# Designing a minibinder against the chemotaxis protein CheB

The binder covered a largely helical surface of CheB from Cyanophyceae, extending onto neighboring strands and loops. Leucines, isoleucines and phenylalanines made much of this surface hydrophobic, with glutamates and arginines alongside.

Target sequence: MPDEEIRPDPVEMNRSMLKNYDMPGKRTVLICPECGGPLWEIRRHNLISFQCHVGHTLSLESFLEEQAEEIELSLWKTLRTLKDRAEIFRQIAAERSQQDDSVAAQQLEMQAENALRRAELLRHALQVGELKPDPESLAPDQTPDLD

Starting binder, 77 residues with three helices: WDRFARKLVAILDALERNDNDDNADFDRALRTIARRILRAYARLRRGGGGGRDTVDDLIELTRLQRELVRILIEPPS

Computed backbone of the complex, before any changes:
Amino acid sequence: MPDEEIRPDPVEMNRSMLKNYDMPGKRTVLICPECGGPLWEIRRHNLISFQCHVGHTLSLESFLEEQAEEIELSLWKTLRTLKDRAEIFRQIAAERSQQDDSVAAQQLEMQAENALRRAELLRHALQVGELKPDPESLAPDQTPDLD
Amino acid sequence: WDRFARKLVAILDALERNDNDDNADFDRALRTIARRILRAYARLRRGGGGGRDTVDDLIELTRLQRELVRILIEPPS
Repeated sequence: MPDEEIRPDPVEMNRSMLKNYDMPGKRTVLICPECGGPLWEIRRHNLISFQCHVGHTLSLESFLEEQAEEIELSLWKTLRTLKDRAEIFRQIAAERSQQDDSVAAQQLEMQAENALRRAELLRHALQVGELKPDPESLAPDQTPDLD
Repeated sequence: WDRFARKLVAILDALERNDNDDNADFDRALRTIARRILRAYARLRRGGGGGRDTVDDLIELTRLQRELVRILIEPPS
């Protein structure tokens, strides 16, 4: 909204104040990765960028890179979760075998194997085409692989 | 994103080599999600970052990311 009280105040009306004072873009449902607020789509010179209401600005390329990093981190955490679940399934299976419930034990072992299959798929994919990060510091799972 | 796309292709290749009847519903769901992610990314690359379809594709990628994590942890029965 342009300023309805536009007074000819030369100091306040300099041209550098007019460049990006308003949010001239279109509001989106996308979320700023820095602050969690909504992002506004801004077009300049046939380029698209995003800005939140506190001033964080992202190019499309920067937004995609942030998203890709977030996805990869989530998948590394998922890998750890799958291995943890498989261990839990096997512990419960051992308890059910001790209780002579061999059907439940067998089903839980199968669930463990299926979780480990998914973990191996994910591990293989995460390592393809990437310079490996330091496996000691960043890898969510340091145990030997189920392969 | 090119690195991540290669990881999704690796998943699709592994599913084709893995002939597992017991996980057919999971394999189908994973293949569908991976292909949708790759198609949305290809549209973003082709579009050059302009237009309204760009925001829709970014929203779809975010939703598909969450769905990918969900089916890996809790596969369809």

Every structure and binding outcome here was computed, not measured. Each round mutated the baseline, meaning the best design so far. Residues belong to the binder unless marked as the target's or CheB's.

## Round 1: Asp27Val + Leu30Ile + Val55Asp

These mutations came out far behind in the prediction. On helix 3, Val55 had rested against target Thr28, Leu30 and Phe50. Aspartate kept only target Thr28 and approached target Glu41, probably causing repulsion. Val27 also lost the salt bridge to target Arg117.

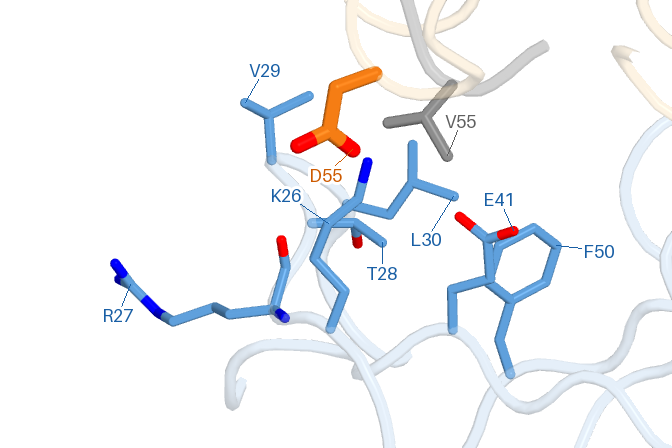
Val55Asp near target Thr28, Leu30, Glu41 and Phe50, with the old side chain gray, the new one orange and target residues blue. Here and below, any dashes link polar atoms that lie close in one sampled model; the text follows the consensus of the predictions, so the two can differ.

## Round 2: Phe4Leu + Phe26Tyr + Leu72Ile

The calculation strongly disfavored this set. On helix 1, the smaller Leu4 exchanged target Glu72 and Leu75 for Ala68. On helix 3, Ile72 lost target Leu122 and a backbone hydrogen bond to target Arg118, perhaps because its earlier branching fitted poorly.

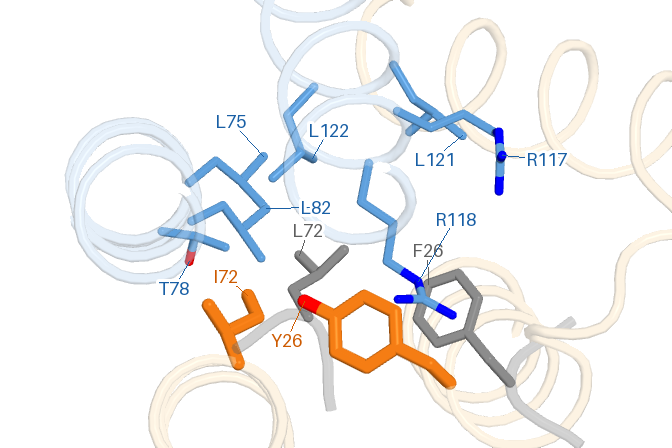
Leu72Ile and Phe26Tyr near target Thr78, Arg118 and Leu122.

## Round 3: Phe4Leu + Asn18Gln + Ile73Trp

This combination was predicted to destabilize the complex greatly. Leu4 again lost target Glu72 and Leu75. Trp73, at the end of helix 3, hydrogen-bonded to target Thr78, but its bulk may have disturbed its neighbors: Glu74 lost its salt bridge to target Arg85.

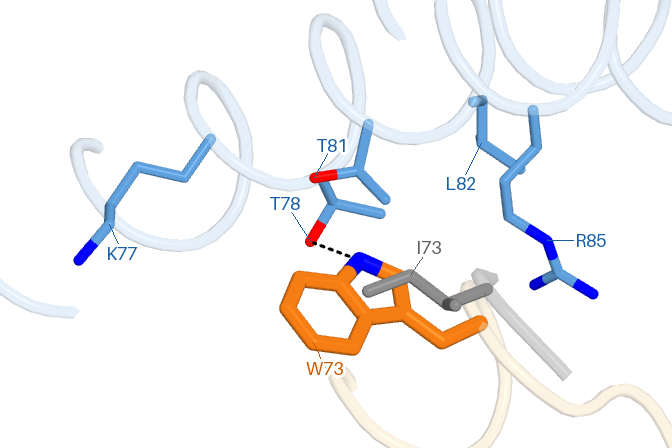
Ile73Trp beside target Thr78, Thr81 and Arg85.

## Round 4: Asn18Ala + Phe26Tyr + Ile59Met

The variant fell behind in the prediction. The contacts did not explain why: Met59 reached target Leu30 as well as Val29, Tyr26 stayed against target Arg118, and the loop residue Asn18 had offered little contact to lose.

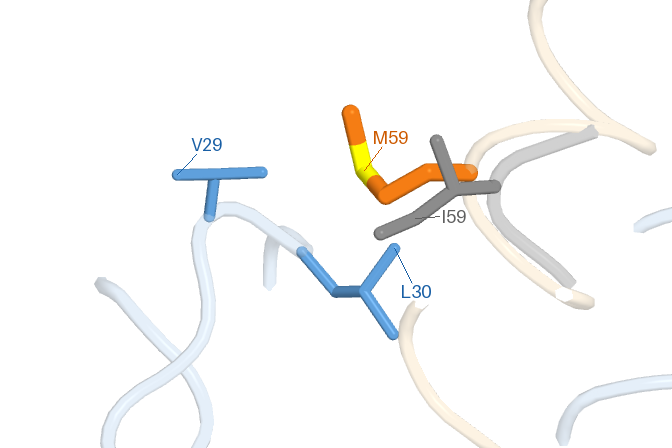
Ile59Met beside target Val29 and Leu30.

## Round 5: Ala10Leu + Leu58Phe + Leu68Glu

These changes were disfavored by the calculation. On helix 3, Leu58 had occupied a hydrophobic patch of target Leu30, Phe50, Leu60, Phe63 and Leu64. With the binder shifted, Phe58 reached only target Phe63 and Leu64. Glu68 left target Leu75, plausibly because a carboxylate makes a poor partner for leucine.

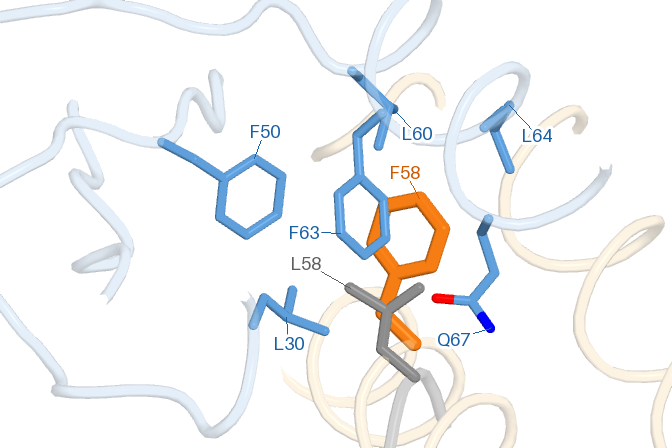
Leu58Phe near target Leu30, Phe50, Phe63 and Leu64.

## Round 6: Asn20Asp + Thr62Gln + Ile73Leu

This design came out ahead in the prediction and became the baseline. Asp20, in a loop, formed a salt bridge with target Arg117. Gln62 traded a hydrogen bond to target Gln67 for one to the backbone of target Ile31. Leu73 added target Leu82 and a backbone hydrogen bond to target Arg85, although Glu74 lost its salt bridge. Any of these mutations could have helped.

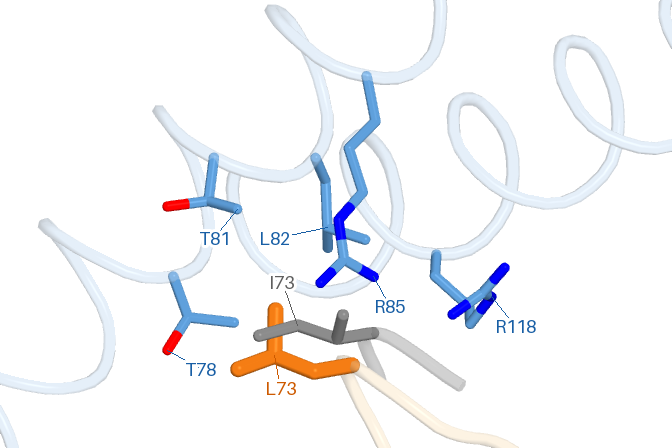
Ile73Leu among target Thr78, Thr81, Leu82 and Arg85.

## Round 7: Asn23Ser + Leu58Tyr + Gln65Val

The prediction placed this variant behind the new baseline. Tyr58 hydrogen-bonded to target Gln67 but gave up target Phe50, Leu60 and Leu64, suggesting that its ring fitted the patch poorly. Val65 could not keep glutamine's hydrogen bond to target Gln67.

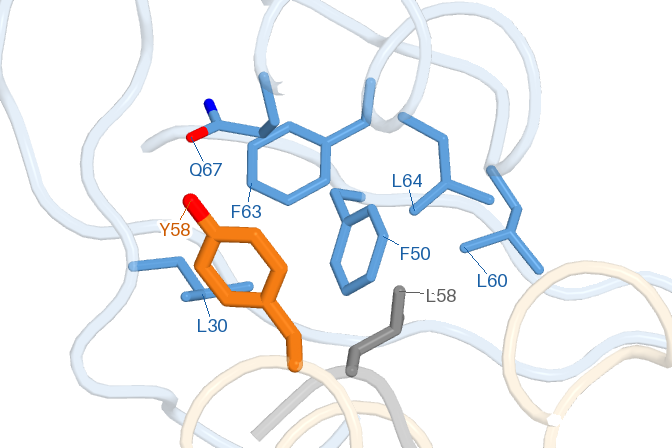
Leu58Tyr near target Leu30, Phe63 and Gln67.

## Round 8: Arg6Leu + Phe26Val + Leu58Gln

The calculation found this set about level with the baseline, which stayed in place. Gln58 retained target Leu30, Phe50 and Phe63 and added Gln67, hinting that size mattered more here than strict hydrophobicity. Val26 only grazed target Arg118, though new helix 1 contacts with target Leu121 may have compensated.

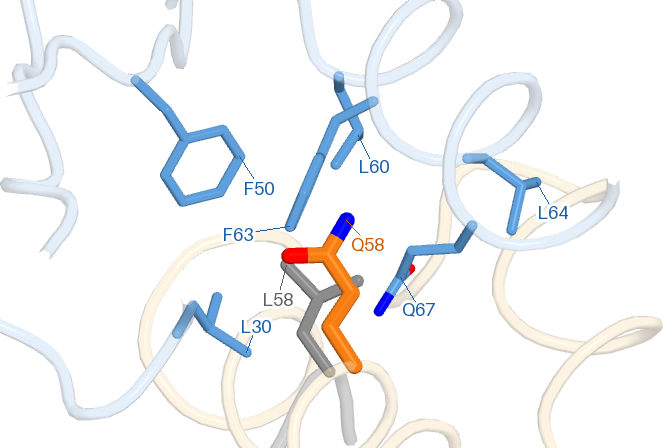
Leu58Gln near target Leu30, Phe50, Phe63 and Gln67.

## Round 9: Asp27Pro + Ile59Leu + Pro75Asp

Together these were predicted to destabilize the complex. Pro27 removed a salt bridge to target Arg117 and may have strained helix 2, while Asp75 left target Arg118. Leu59 preserved isoleucine's contacts with target Val29 and Leu30.

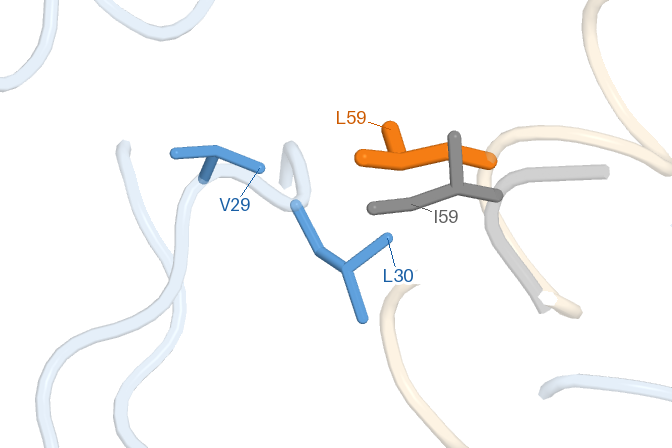
Ile59Leu beside target Val29 and Leu30.

## Round 10: Asp27Glu + Leu58Arg + Leu73Met

The design landed far behind in the prediction. Arg58 formed a salt bridge with target Glu41, but crowding a long, charged side chain into the hydrophobic patch was probably costly. Glu27 lost target Arg117 despite keeping its charge, and Met73 lost target Leu82.

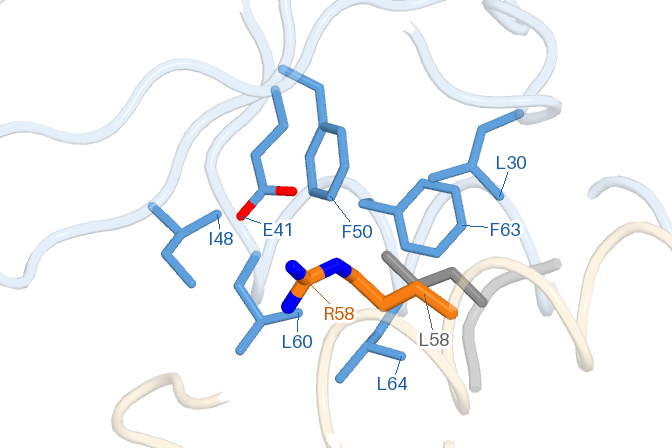
Leu58Arg near target Glu41, Ile48, Phe50 and Leu60.

## Round 11: Arg3Tyr + Gln62Arg + Leu73Trp

The calculation disfavored this trio. Tyr3 gave up a salt bridge with target Glu72, and Arg62 lost the hydrogen bond to target Ile31. Trp73 held only target Thr81, apparently too large for the space leucine had filled.

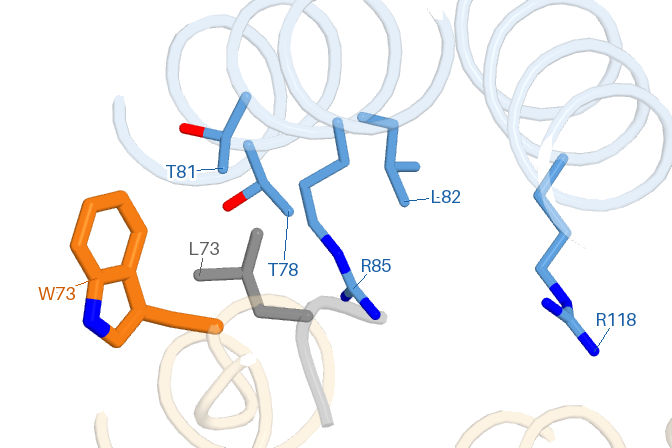
Leu73Trp near target Thr78, Thr81, Leu82 and Arg85.

## Round 12: Asp20Ser + Phe26Tyr + Gln62Asn

This variant came out behind in the prediction. Ser20 lacked the charge to pair with target Arg117, and the shorter Asn62 no longer reached target Leu30 or Ile31. Tyr26 kept its contact but, having appeared only in losing designs, could not be assumed harmless.

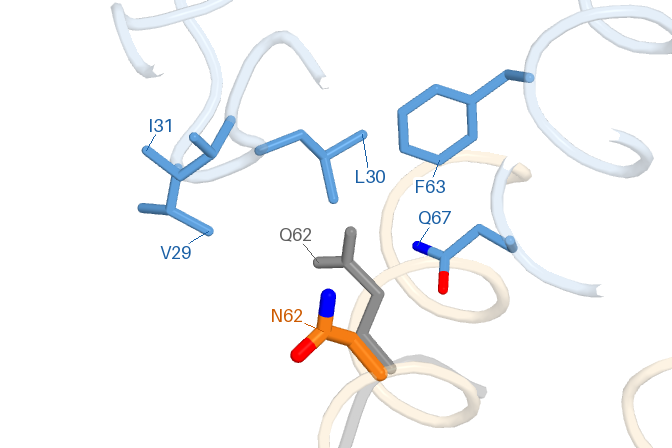
Gln62Asn near target Leu30, Ile31 and Gln67.

## Round 13: Phe4His + Asn23Asp + Pro75Gly

These mutations were predicted to stabilize the complex, and all were carried forward. Phe4 had lain against target Ile71 and Leu75, whereas polar His4 sat by target Glu65, Ala68 and Glu69 in a shifted pose. Leu8 now met target Ala68 and Ile71, and Ile11 reached target Glu72. Asp23 and Gly75 only brushed CheB, and Asp27 lost its salt bridge. The reseating of helix 1 may explain the gain, although no mutation was tested alone.

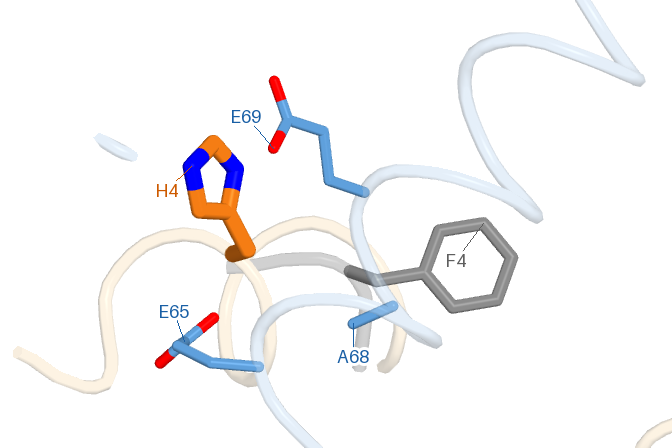
Phe4His near target Glu65, Ala68 and Glu69, with the old binder laid onto the new pose.

## Round 14: Lys7Asp + Ile71Arg + Leu73Lys

This set was disfavored by the calculation. On helix 1, Lys7 had paired with target Glu72 and Glu130; aspartate instead put a like charge beside target Glu72, and the pose moved. Lys73 made backbone hydrogen bonds but lost leucine's packing.

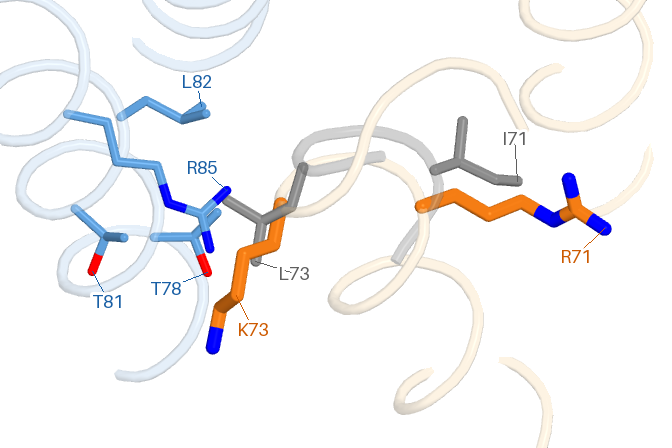
Leu73Lys and Ile71Arg with target Thr78, Thr81, Leu82 and Arg85.

## Round 15: His4Phe + Ile59Val + Gly75Pro

The prediction put this design far behind. Phe4 returned to target Ile71 and Leu75, the binder shifted, and the contacts Leu8 and Ile11 had gained in round 13 disappeared. That supported the reseating explanation, but the shorter Val59 also drew away from target Val29.

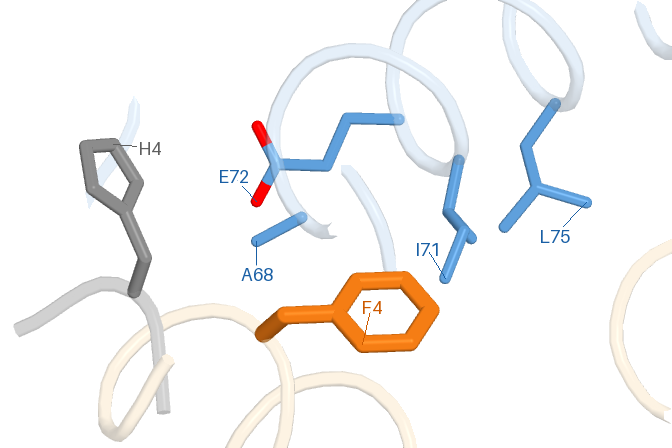
His4Phe near target Ile71 and Leu75, with the old binder laid onto the new pose.

## Round 16: Ile11Gln + Asp23Trp + Leu58Phe

A large destabilization was predicted for this combination. Contacts alone explained it poorly, since Gln11 gained hydrogen bonds, Trp23 lay against target Asn114, Arg117 and Arg118, and Phe58 covered the hydrophobic patch. Burying an amide beside target Leu126 or crowding position 58 might have outweighed those additions.

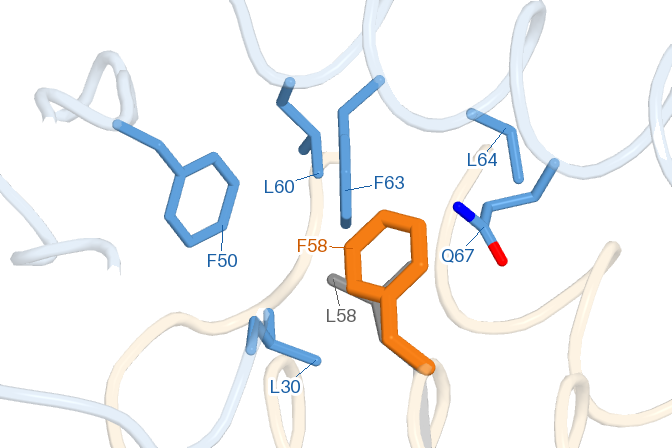
Leu58Phe among target Leu30, Phe50, Leu60 and Phe63.

## Round 17: Ala14Arg + Asp22Leu + Leu68Arg

The calculation heavily disfavored these changes. Arg14 lost alanine's contact with target Val128, and Arg68 scarcely reached target Leu75, suggesting that neither nonpolar site suited a long, charged side chain. Leu22 also removed a loop salt bridge to target Arg117.

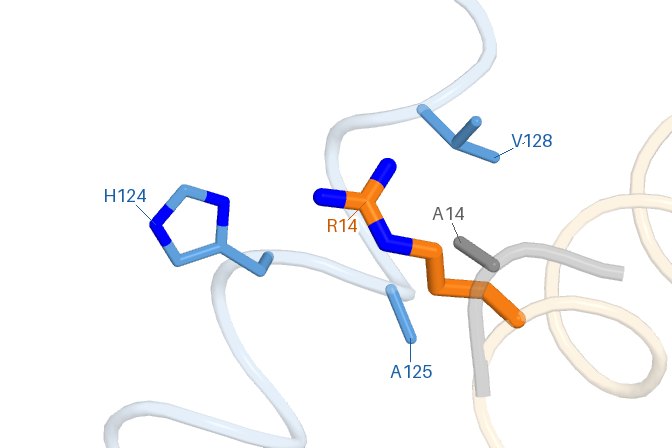
Ala14Arg beside target His124, Ala125 and Val128.

## The best design

The round 13 design was best overall, far ahead of the start in the prediction and with a confidently modelled interface. It carried Phe4His + Asn20Asp + Asn23Asp + Thr62Gln + Ile73Leu + Pro75Gly.

Final sequence: WDRHARKLVAILDALERNDDDDDADFDRALRTIARRILRAYARLRRGGGGGRDTVDDLIELQRLQRELVRILLEGPS

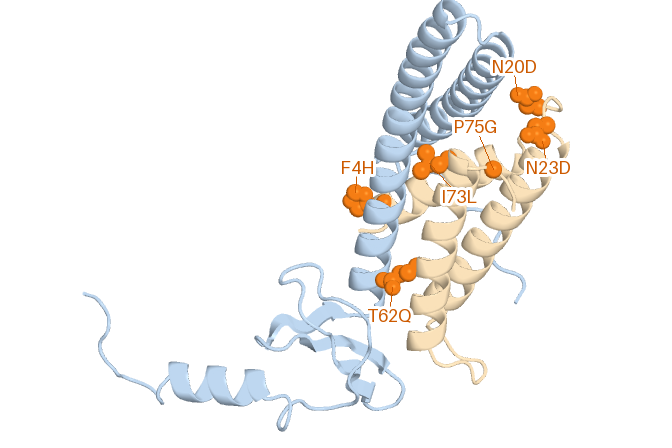
The final complex, with the target pale blue, the binder pale orange and side chains that differ from the start as orange spheres.

## What CheB wants from a binder

Because mutations came in groups, these preferences are inferences. Along helix 3, the predictions favored medium-sized aliphatic side chains: Val55 and Leu58 on the patch around target Leu30, Leu68 on target Leu75, Leu72 on target Leu122, and Leu73 on target Leu82. Glutamine suited position 62 as a hydrogen-bonding partner and seemed tolerated at 58.

On helix 1, they favored His4 near target Glu65, nonpolar Leu8, Ile11 and Ala14, and a positive Lys7 between target Glu72 and Glu130. They also favored an aspartate within reach of target Arg117, supplied in the best design by Asp22.

The calculations argued against aromatic rings at 58 or 73, charges at 14, 55, 58, 68 or 73, and an acid at 7. Extra contacts alone did not ensure a better predicted complex.